# Side-chain swaps in a minibinder against a bacteriophage protein

The target was a bacteriophage protein, or possibly one domain of it: MLNLKAVTAGLATVAALISAPSAHADRVDDYVAAYGQDAICPVLDEYPTNAGILGIVNHLVDSEGFTSYSAGLVIAHSVILFCPKHVSVLRKFADTYNGTRSV

The starting design was a 79-residue minibinder: RYERIIKRAAKAGKPSKKAKKLAKLFLKEAKKFKKKGKSKYAPIGFEEFLAMSEEELLEEARTLRKMARENGVPLSDDD

Computed backbone of the complex, before any changes:
Amino acid sequence: MLNLKAVTAGLATVAALISAPSAHADRVDDYVAAYGQDAICPVLDEYPTNAGILGIVNHLVDSEGFTSYSAGLVIAHSVILFCPKHVSVLRKFADTYNGTRSV
Amino acid sequence: RYERIIKRAAKAGKPSKKAKKLAKLFLKEAKKFKKKGKSKYAPIGFEEFLAMSEEELLEEARTLRKMARENGVPLSDDD
């Protein structure tokens, strides 16, 4: 019977502030835009293998403050947009490294 | 999301010296995994791409690259 606490749940501005997961997504987007074609793609050109992907992830996580999850997003978005010839490398990595996929 | 990335890439326009240095750092790290072949960093965020076939991903890539060219992004033609 404390309807006053239900009133505090009506802080509408809180929902707008919470919607800023774009701060994390902005870093991914910024990195892809700045370095996808000119850094990520050339590395995969040289190492179109799991090692190339892991090298990028390792640097992004250890030195750039990404999570392993967001580092993967950086790589995936860079490949799709800038170097789609490496889509197969991403698929093979997902199948062999993260993979529970039987096919 | 890709619309935002495309707009920012169009603004950047050219490869930076930092991008070349960054590529060398990535290559250095990749050589470590060539020898060892494992990583402590899992899961890696490819889940959305696992839901799509390679053909679907390539089709999406074609659409996105067309959009990027329309926005003035200087794309490599090596696909």

The site was broad and mostly helical. Binder helix 1 lay against the target's acidic Asp26, Asp29 and Asp30 and nearby His77. Helix 2 crossed a largely hydrophobic target surface including Tyr35, Val43, Tyr47 and Ile56. The following loop and helices 3 and 4 covered another, around target Ala76, Ile80, Leu90 and Phe93.

All structures and outcomes here were computed, with nothing measured in a lab. Each trial was built on, and compared with, the best design so far, called the template.

## Trial 1: Y2L+A30L+A68F

Binder Tyr2 hydrogen-bonded to target His77, Ala30 rested against target Tyr47, and Ala68 grazed target Leu81. The variant ranked far worse and was dropped. It could not be placed reliably on the target, so there were no new contacts to read. Enlarging both alanines may have crowded the interface, but no swap could be blamed individually.

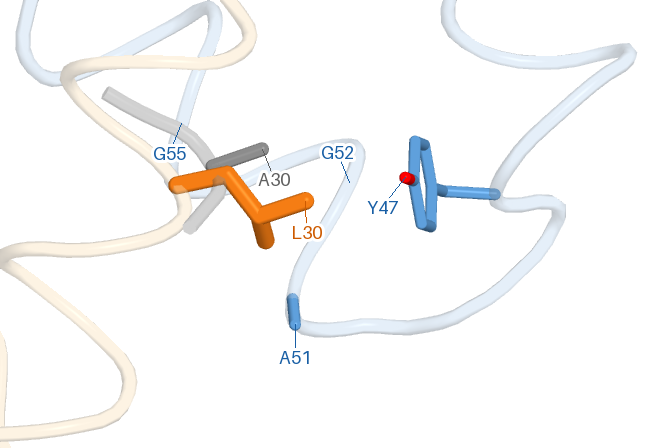
A30L, with the old side chain in gray, the new one in orange, and target Tyr47, Ala51, Gly52 and Gly55 in blue. Here and below, any dashes link polar atoms that lie close in one sampled model; only those that persist from model to model count as bonds in the text.

## Trial 2: F26M+G45D+F49Y

Binder Phe26 sat among target Ala39, Ile40, Val43, Ile56, His59 and Leu60. Gly45 made a backbone hydrogen bond with target Tyr69, and Phe49 covered target Ala76, His77 and Ile80. Predicted binding was unchanged, and the template stayed.

Methionine kept much of the hydrophobic contact, aspartate lay against Tyr69 without the backbone bond, and tyrosine added a hydrogen bond to His77. Gains and losses may have offset each other.

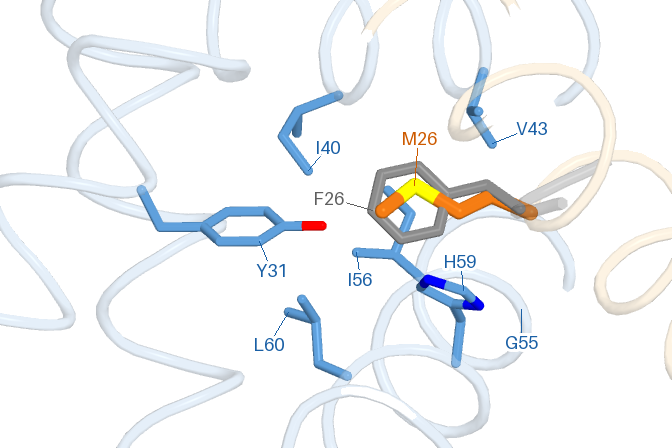
F26M among target Tyr31, Ile40, Val43, Ile56 and His59.

## Trial 3: S76N

Ser76, in the binder's tail, hydrogen-bonded through its backbone to target Gln37. The swap was computed to be neutral and was not kept. Asparagine preserved that bond and leaned against Gln37, suggesting that the side chain added little to what the backbone supplied.

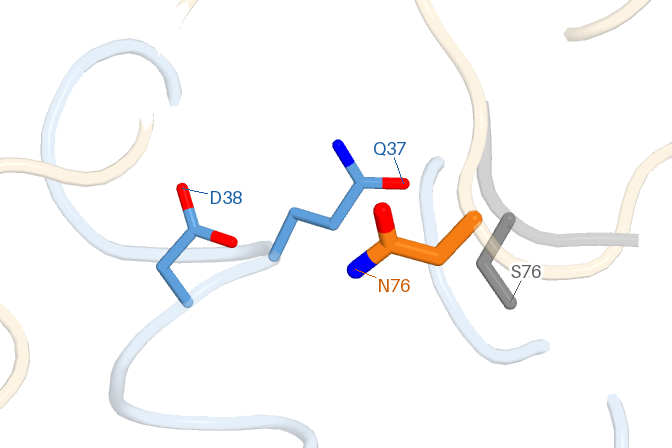
S76N beside target Gln37 and Asp38.

## Trial 4: L57I

Leu57 on binder helix 4 touched target Ile80 and Val87. This design ranked level with the template, which stayed. Isoleucine reached the same partners, so the patch apparently accepted either branching pattern in an aliphatic side chain of this size.

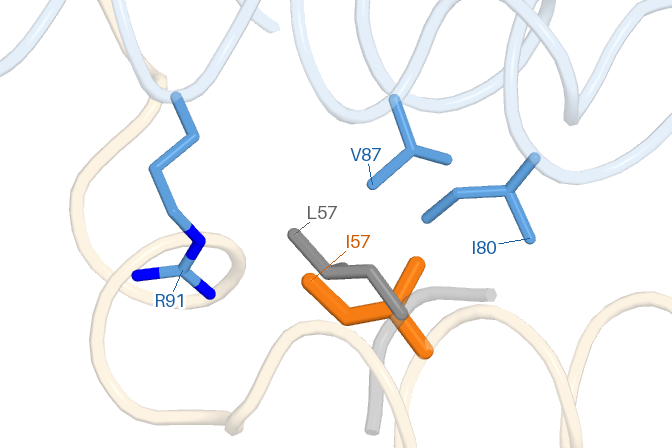
L57I near target Ile80, Val87 and Arg91.

## Trial 5: A19L

Ala19 on binder helix 2 faced target Tyr35 and Asp38. Leucine was expected to reduce affinity and was discarded.

It touched the same residues, while binder Arg1 lost its salt bridge to target Asp29 and its hydrogen bond to target His77. The local contacts did not explain the result, although extra bulk at a close approach could have shifted the binder.

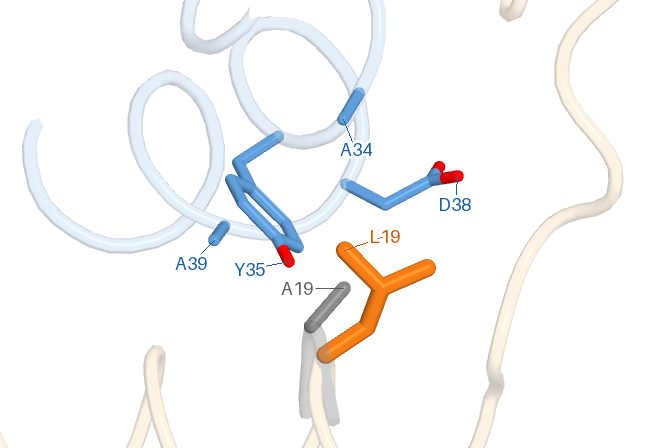
A19L facing target Tyr35, Asp38 and Ala39.

## Trial 6: R8K+F33N+L58Q

Binder Arg8 formed salt bridges with target Asp26 and Asp30. Phe33 lay across target Ala51, Leu54, Gly55 and Asn58, and Leu58 met target Pro84 and Val87. The ranking held steady, so none of the swaps was adopted.

Lysine retained the Asp30 bridge. Asparagine hydrogen-bonded to Asn58 and the Leu54 backbone, and glutamine to the Pro84 backbone. These polar interactions may have compensated for lost hydrophobic surface.

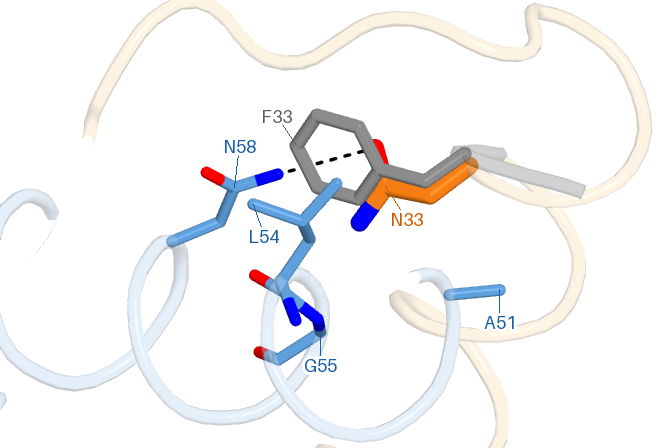
F33N beside target Ala51, Leu54, Gly55 and Asn58.

## Trial 7: Y2H+F46W+E48Q

Binder Tyr2 bonded to target His77, while Glu48 had no lasting partner. Phe46 occupied a pocket lined by target Ile53, Gly72, Ile75, Ala76, Leu90 and Phe93. Expected affinity was about the same, leaving the template in place.

Histidine maintained the His77 bond, and tryptophan kept the pocket contacts while hydrogen-bonding to the Gly72 backbone. The pocket seemed to have room for a larger ring, without evident benefit.

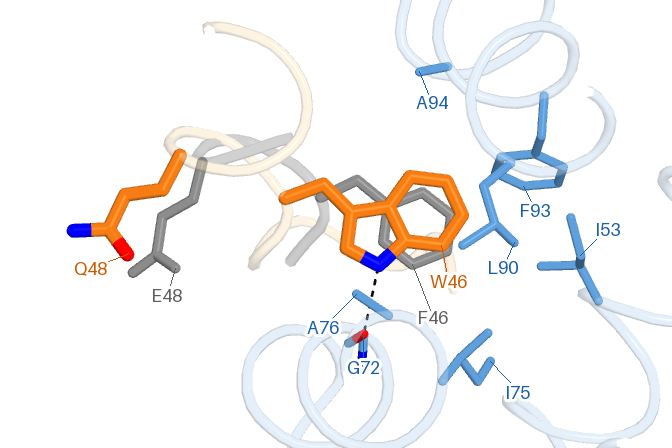
F46W+E48Q with target Ile53, Gly72, Ala76, Leu90 and Phe93.

## Trial 8: R1S

The binder's N-terminal Arg1 made a salt bridge with target Asp29 and a hydrogen bond to target His77. Serine improved predicted binding, and this design became the template.

Ser1 bonded to Asp29 through its backbone. Elsewhere, binder Ile5, Glu47 and Arg65 gained packing against target His77, Tyr69 and Leu81, respectively. A small polar terminus may have let the binder settle more comfortably, outweighing the lost salt bridge.

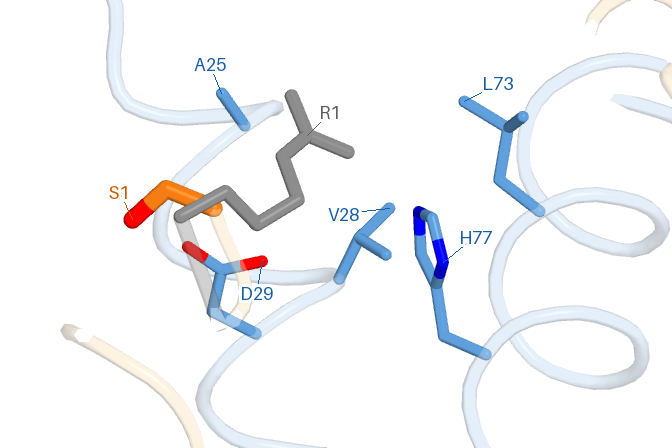
R1S near target Val28, Asp29, Leu73 and His77.

## Trial 9: S1I+A30I+G45E

The backbone of binder Ser1 bonded to target Asp29, and that of Gly45 to the backbone of target Tyr69 and Leu73. Ala30 touched target Tyr47. Together the swaps were computed to be unfavorable and were set aside.

Ile1 had no stable contact, and Ile30 extended to target Ala51 and Gly52. Glu45 exchanged the backbone bonds for a salt bridge with target Arg101. Lost backbone bonding or crowding at position 30 could have been responsible, but the trial did not separate them.

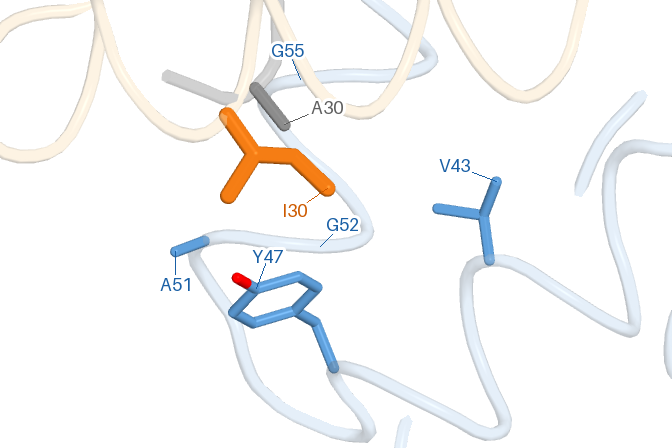
A30I beside target Tyr47, Ala51 and Gly52.

## Trial 10: F33S

The ring of binder Phe33 covered target Ala51, Leu54, Gly55 and Asn58. Serine left predicted binding unchanged and was not retained. It still touched Ala51 and Leu54, and it hydrogen-bonded to Asn58 while binder Glu29 lost its own bond there. A ring therefore appeared dispensable at this position.

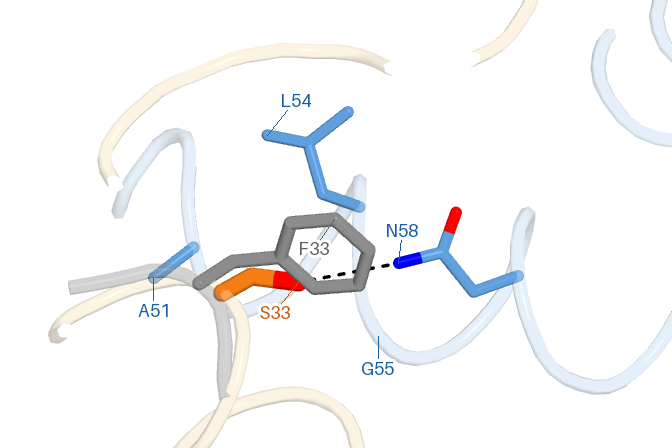
F33S with target Ala51, Leu54, Gly55 and Asn58.

## Trial 11: L27Q+E29D+F46H

Binder Leu27 contacted target Val43, Glu46 and Tyr47, and Glu29 bonded to target Asn58. Binder Phe46 filled the pocket by target Leu90 and Phe93. The variant ranked about the same, and the template stood.

Glutamine kept Val43 and Tyr47, and aspartate kept the Asn58 bond, but histidine made no persistent target contact. The contacts did not explain why losing the pocket interactions carried no apparent cost.

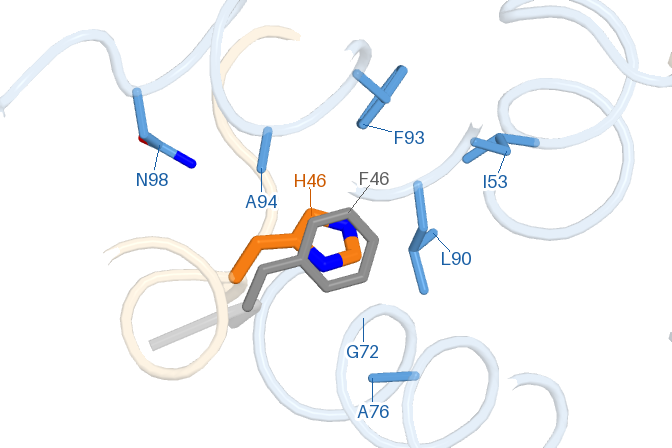
F46H near target Gly72, Ala76, Leu90 and Phe93.

## Trial 12: F33Y

Binder Phe33 lay over target Ala51, Leu54, Gly55 and Asn58. Tyrosine was computed to make no real difference and was not adopted. It preserved the packing and added a hydrogen bond to Asn58. Such a bond may yield little when it merely replaces one to water.

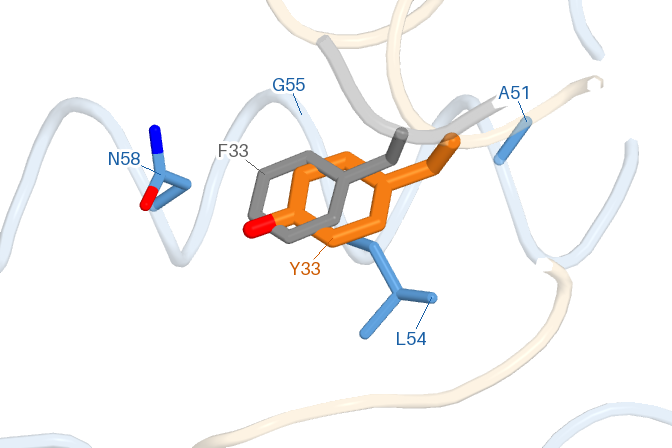
F33Y over target Ala51, Leu54, Gly55 and Asn58.

## Trial 13: E47Q+A68G+P74R

Binder Glu47 hydrogen-bonded to target Tyr69, Ala68 brushed target Leu81, and the Pro74 backbone bonded to target Gln37. No change in affinity was predicted, so the template remained.

Glutamine nearly let go of Tyr69, and glycine had no regular partner. Arginine kept the backbone bond and added a salt bridge with target Asp38, perhaps balancing those losses.

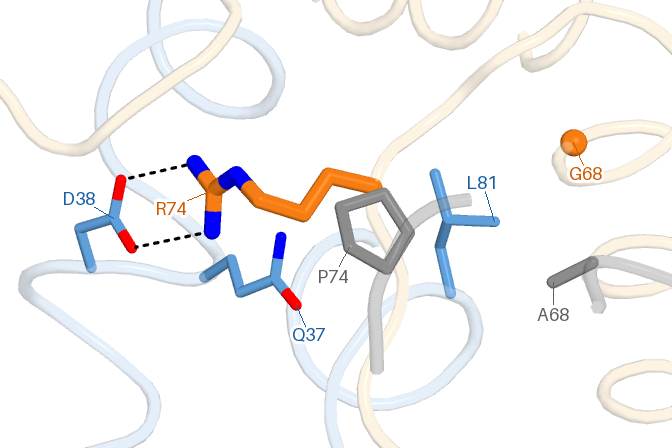
P74R+A68G with target Gln37, Asp38 and Leu81.

## Trial 14: F33Y+A42I+S76N

Binder Phe33 covered the patch around target Leu54 and Asn58, Ala42 only skimmed target Ser68 and Tyr97, and Ser76 bonded to target Gln37. This combination was expected to enhance affinity, and all three swaps entered the template.

Tyr33 hydrogen-bonded to Asn58, Asn76 lay against Gln37, and Ile42 nestled against target Phe93 and Tyr97. A branched hydrophobic side chain suits those aromatic faces. Since F33Y and S76N had each been neutral alone, A42I was the likeliest contributor, but it was never isolated and the swaps may have cooperated.

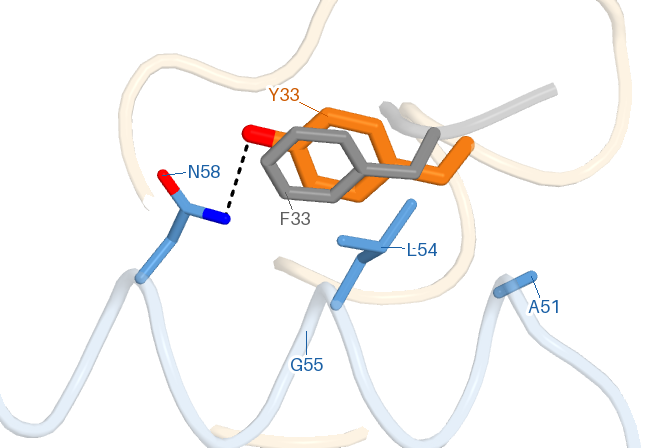
F33Y against target Ala51, Leu54, Gly55 and Asn58.

## Trial 15: F46M

In the new template, binder Phe46 touched target Gly72, Ala76, Leu90 and Phe93. With methionine, predicted binding was reduced, so phenylalanine stayed.

Methionine lost Ala76 but kept the other partners. A flexible chain may suit this spot less well than a flat ring, since tryptophan and histidine had both been tolerated. That inference is tentative: both came with other swaps on earlier templates, and histidine had not held the pocket contacts.

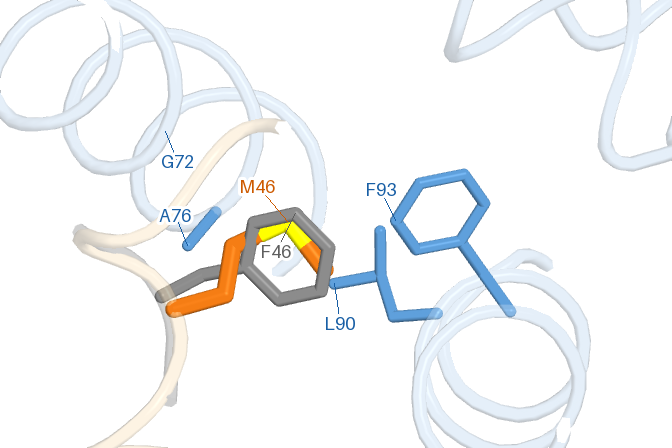
F46M among target Gly72, Ala76, Leu90 and Phe93.

## Trial 16: I6K+L27K+E48D

Binder Ile6 rested on target Leu81, and Leu27 on target Val43, Glu46 and Tyr47. Glu48 had no consistent contact. The design ranked far worse and was rejected.

Lys6 lost Leu81, Asp48 remained unengaged, and Lys27 kept leucine's partners while adding a salt bridge to target Glu46. Placing charges at hydrophobic contacts plausibly cost more in desolvation than the bridge returned. Uncharged glutamine had been tolerated at position 27, though neither lysine was tested alone.

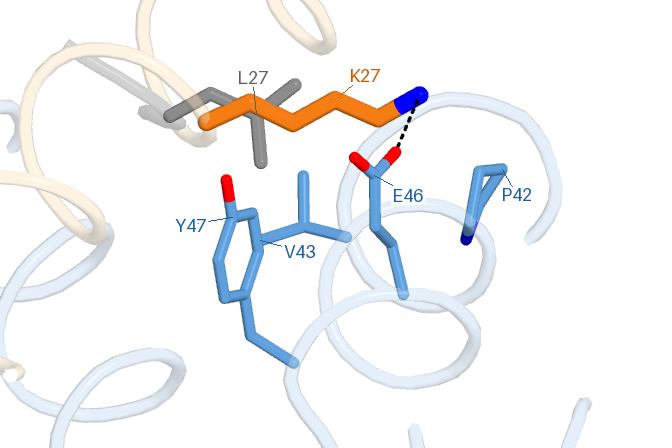
L27K beside target Pro42, Val43, Glu46 and Tyr47.

## Trial 17: K14R+F49L+D79N

Binder Phe49 contacted target Ala76 and Ile80, whereas Lys14 and Asp79 had no stable partners. The set was computed to be favorable and was carried forward.

Leu49 kept the ring's partners, reached target Leu90 and made a backbone hydrogen bond to target Arg91. Arg14 and Asn79 only grazed target Asp38 and Pro84, respectively. Leucine may have seated helix 3 more snugly, although its contribution could not be separated from the others.

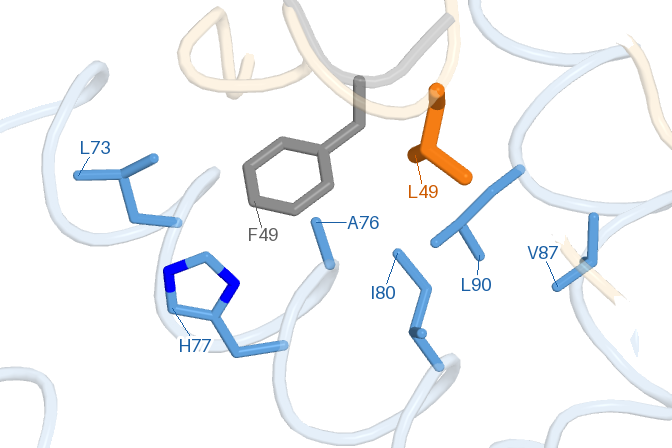
F49L among target Ala76, His77, Ile80 and Leu90.

## The resulting design

The best design came from trial 17. It carried R1S+K14R+F33Y+A42I+F49L+S76N+D79N and ranked far better than the start, with a confidently predicted interface.

Its sequence was: SYERIIKRAAKAGRPSKKAKKLAKLFLKEAKKYKKKGKSKYIPIGFEELLAMSEEELLEEARTLRKMARENGVPLNDDN

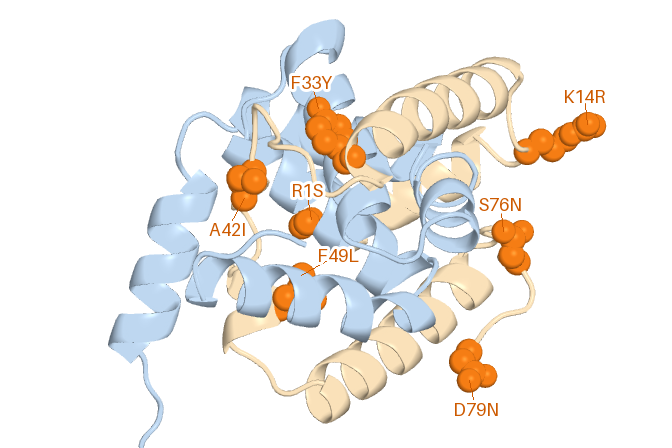
The whole final complex, with the target in pale blue, the binder in pale orange, and side chains that differ from the start as orange spheres.

## What this target wants from a binder

The predictions favored hydrophobic coverage of both main surfaces. On helix 2, binder Leu22, Phe26 and Leu27 covered the region around target Tyr35, Val43 and Ile56. On the other surface, the preferred design placed isoleucine at binder position 42 against target Phe93 and Tyr97, a ring at 46 beside target Leu90, and leucine at 49 against target Ala76 and Ile80. The support for positions 42 and 49 came from combined swaps.

Around these patches, the predictions favored a small serine at binder position 1, with Arg4 and Arg8 left facing the target's aspartates. Binder position 33 accepted aromatic or small polar side chains, 57 took leucine or isoleucine, and 76 took serine or asparagine.

They disfavored leucine at binder position 19 and methionine at 46. Less directly, they argued against bulk at 30 and lysine at the hydrophobic positions 6 and 27. An added hydrogen bond or salt bridge was no reliable sign of better predicted binding.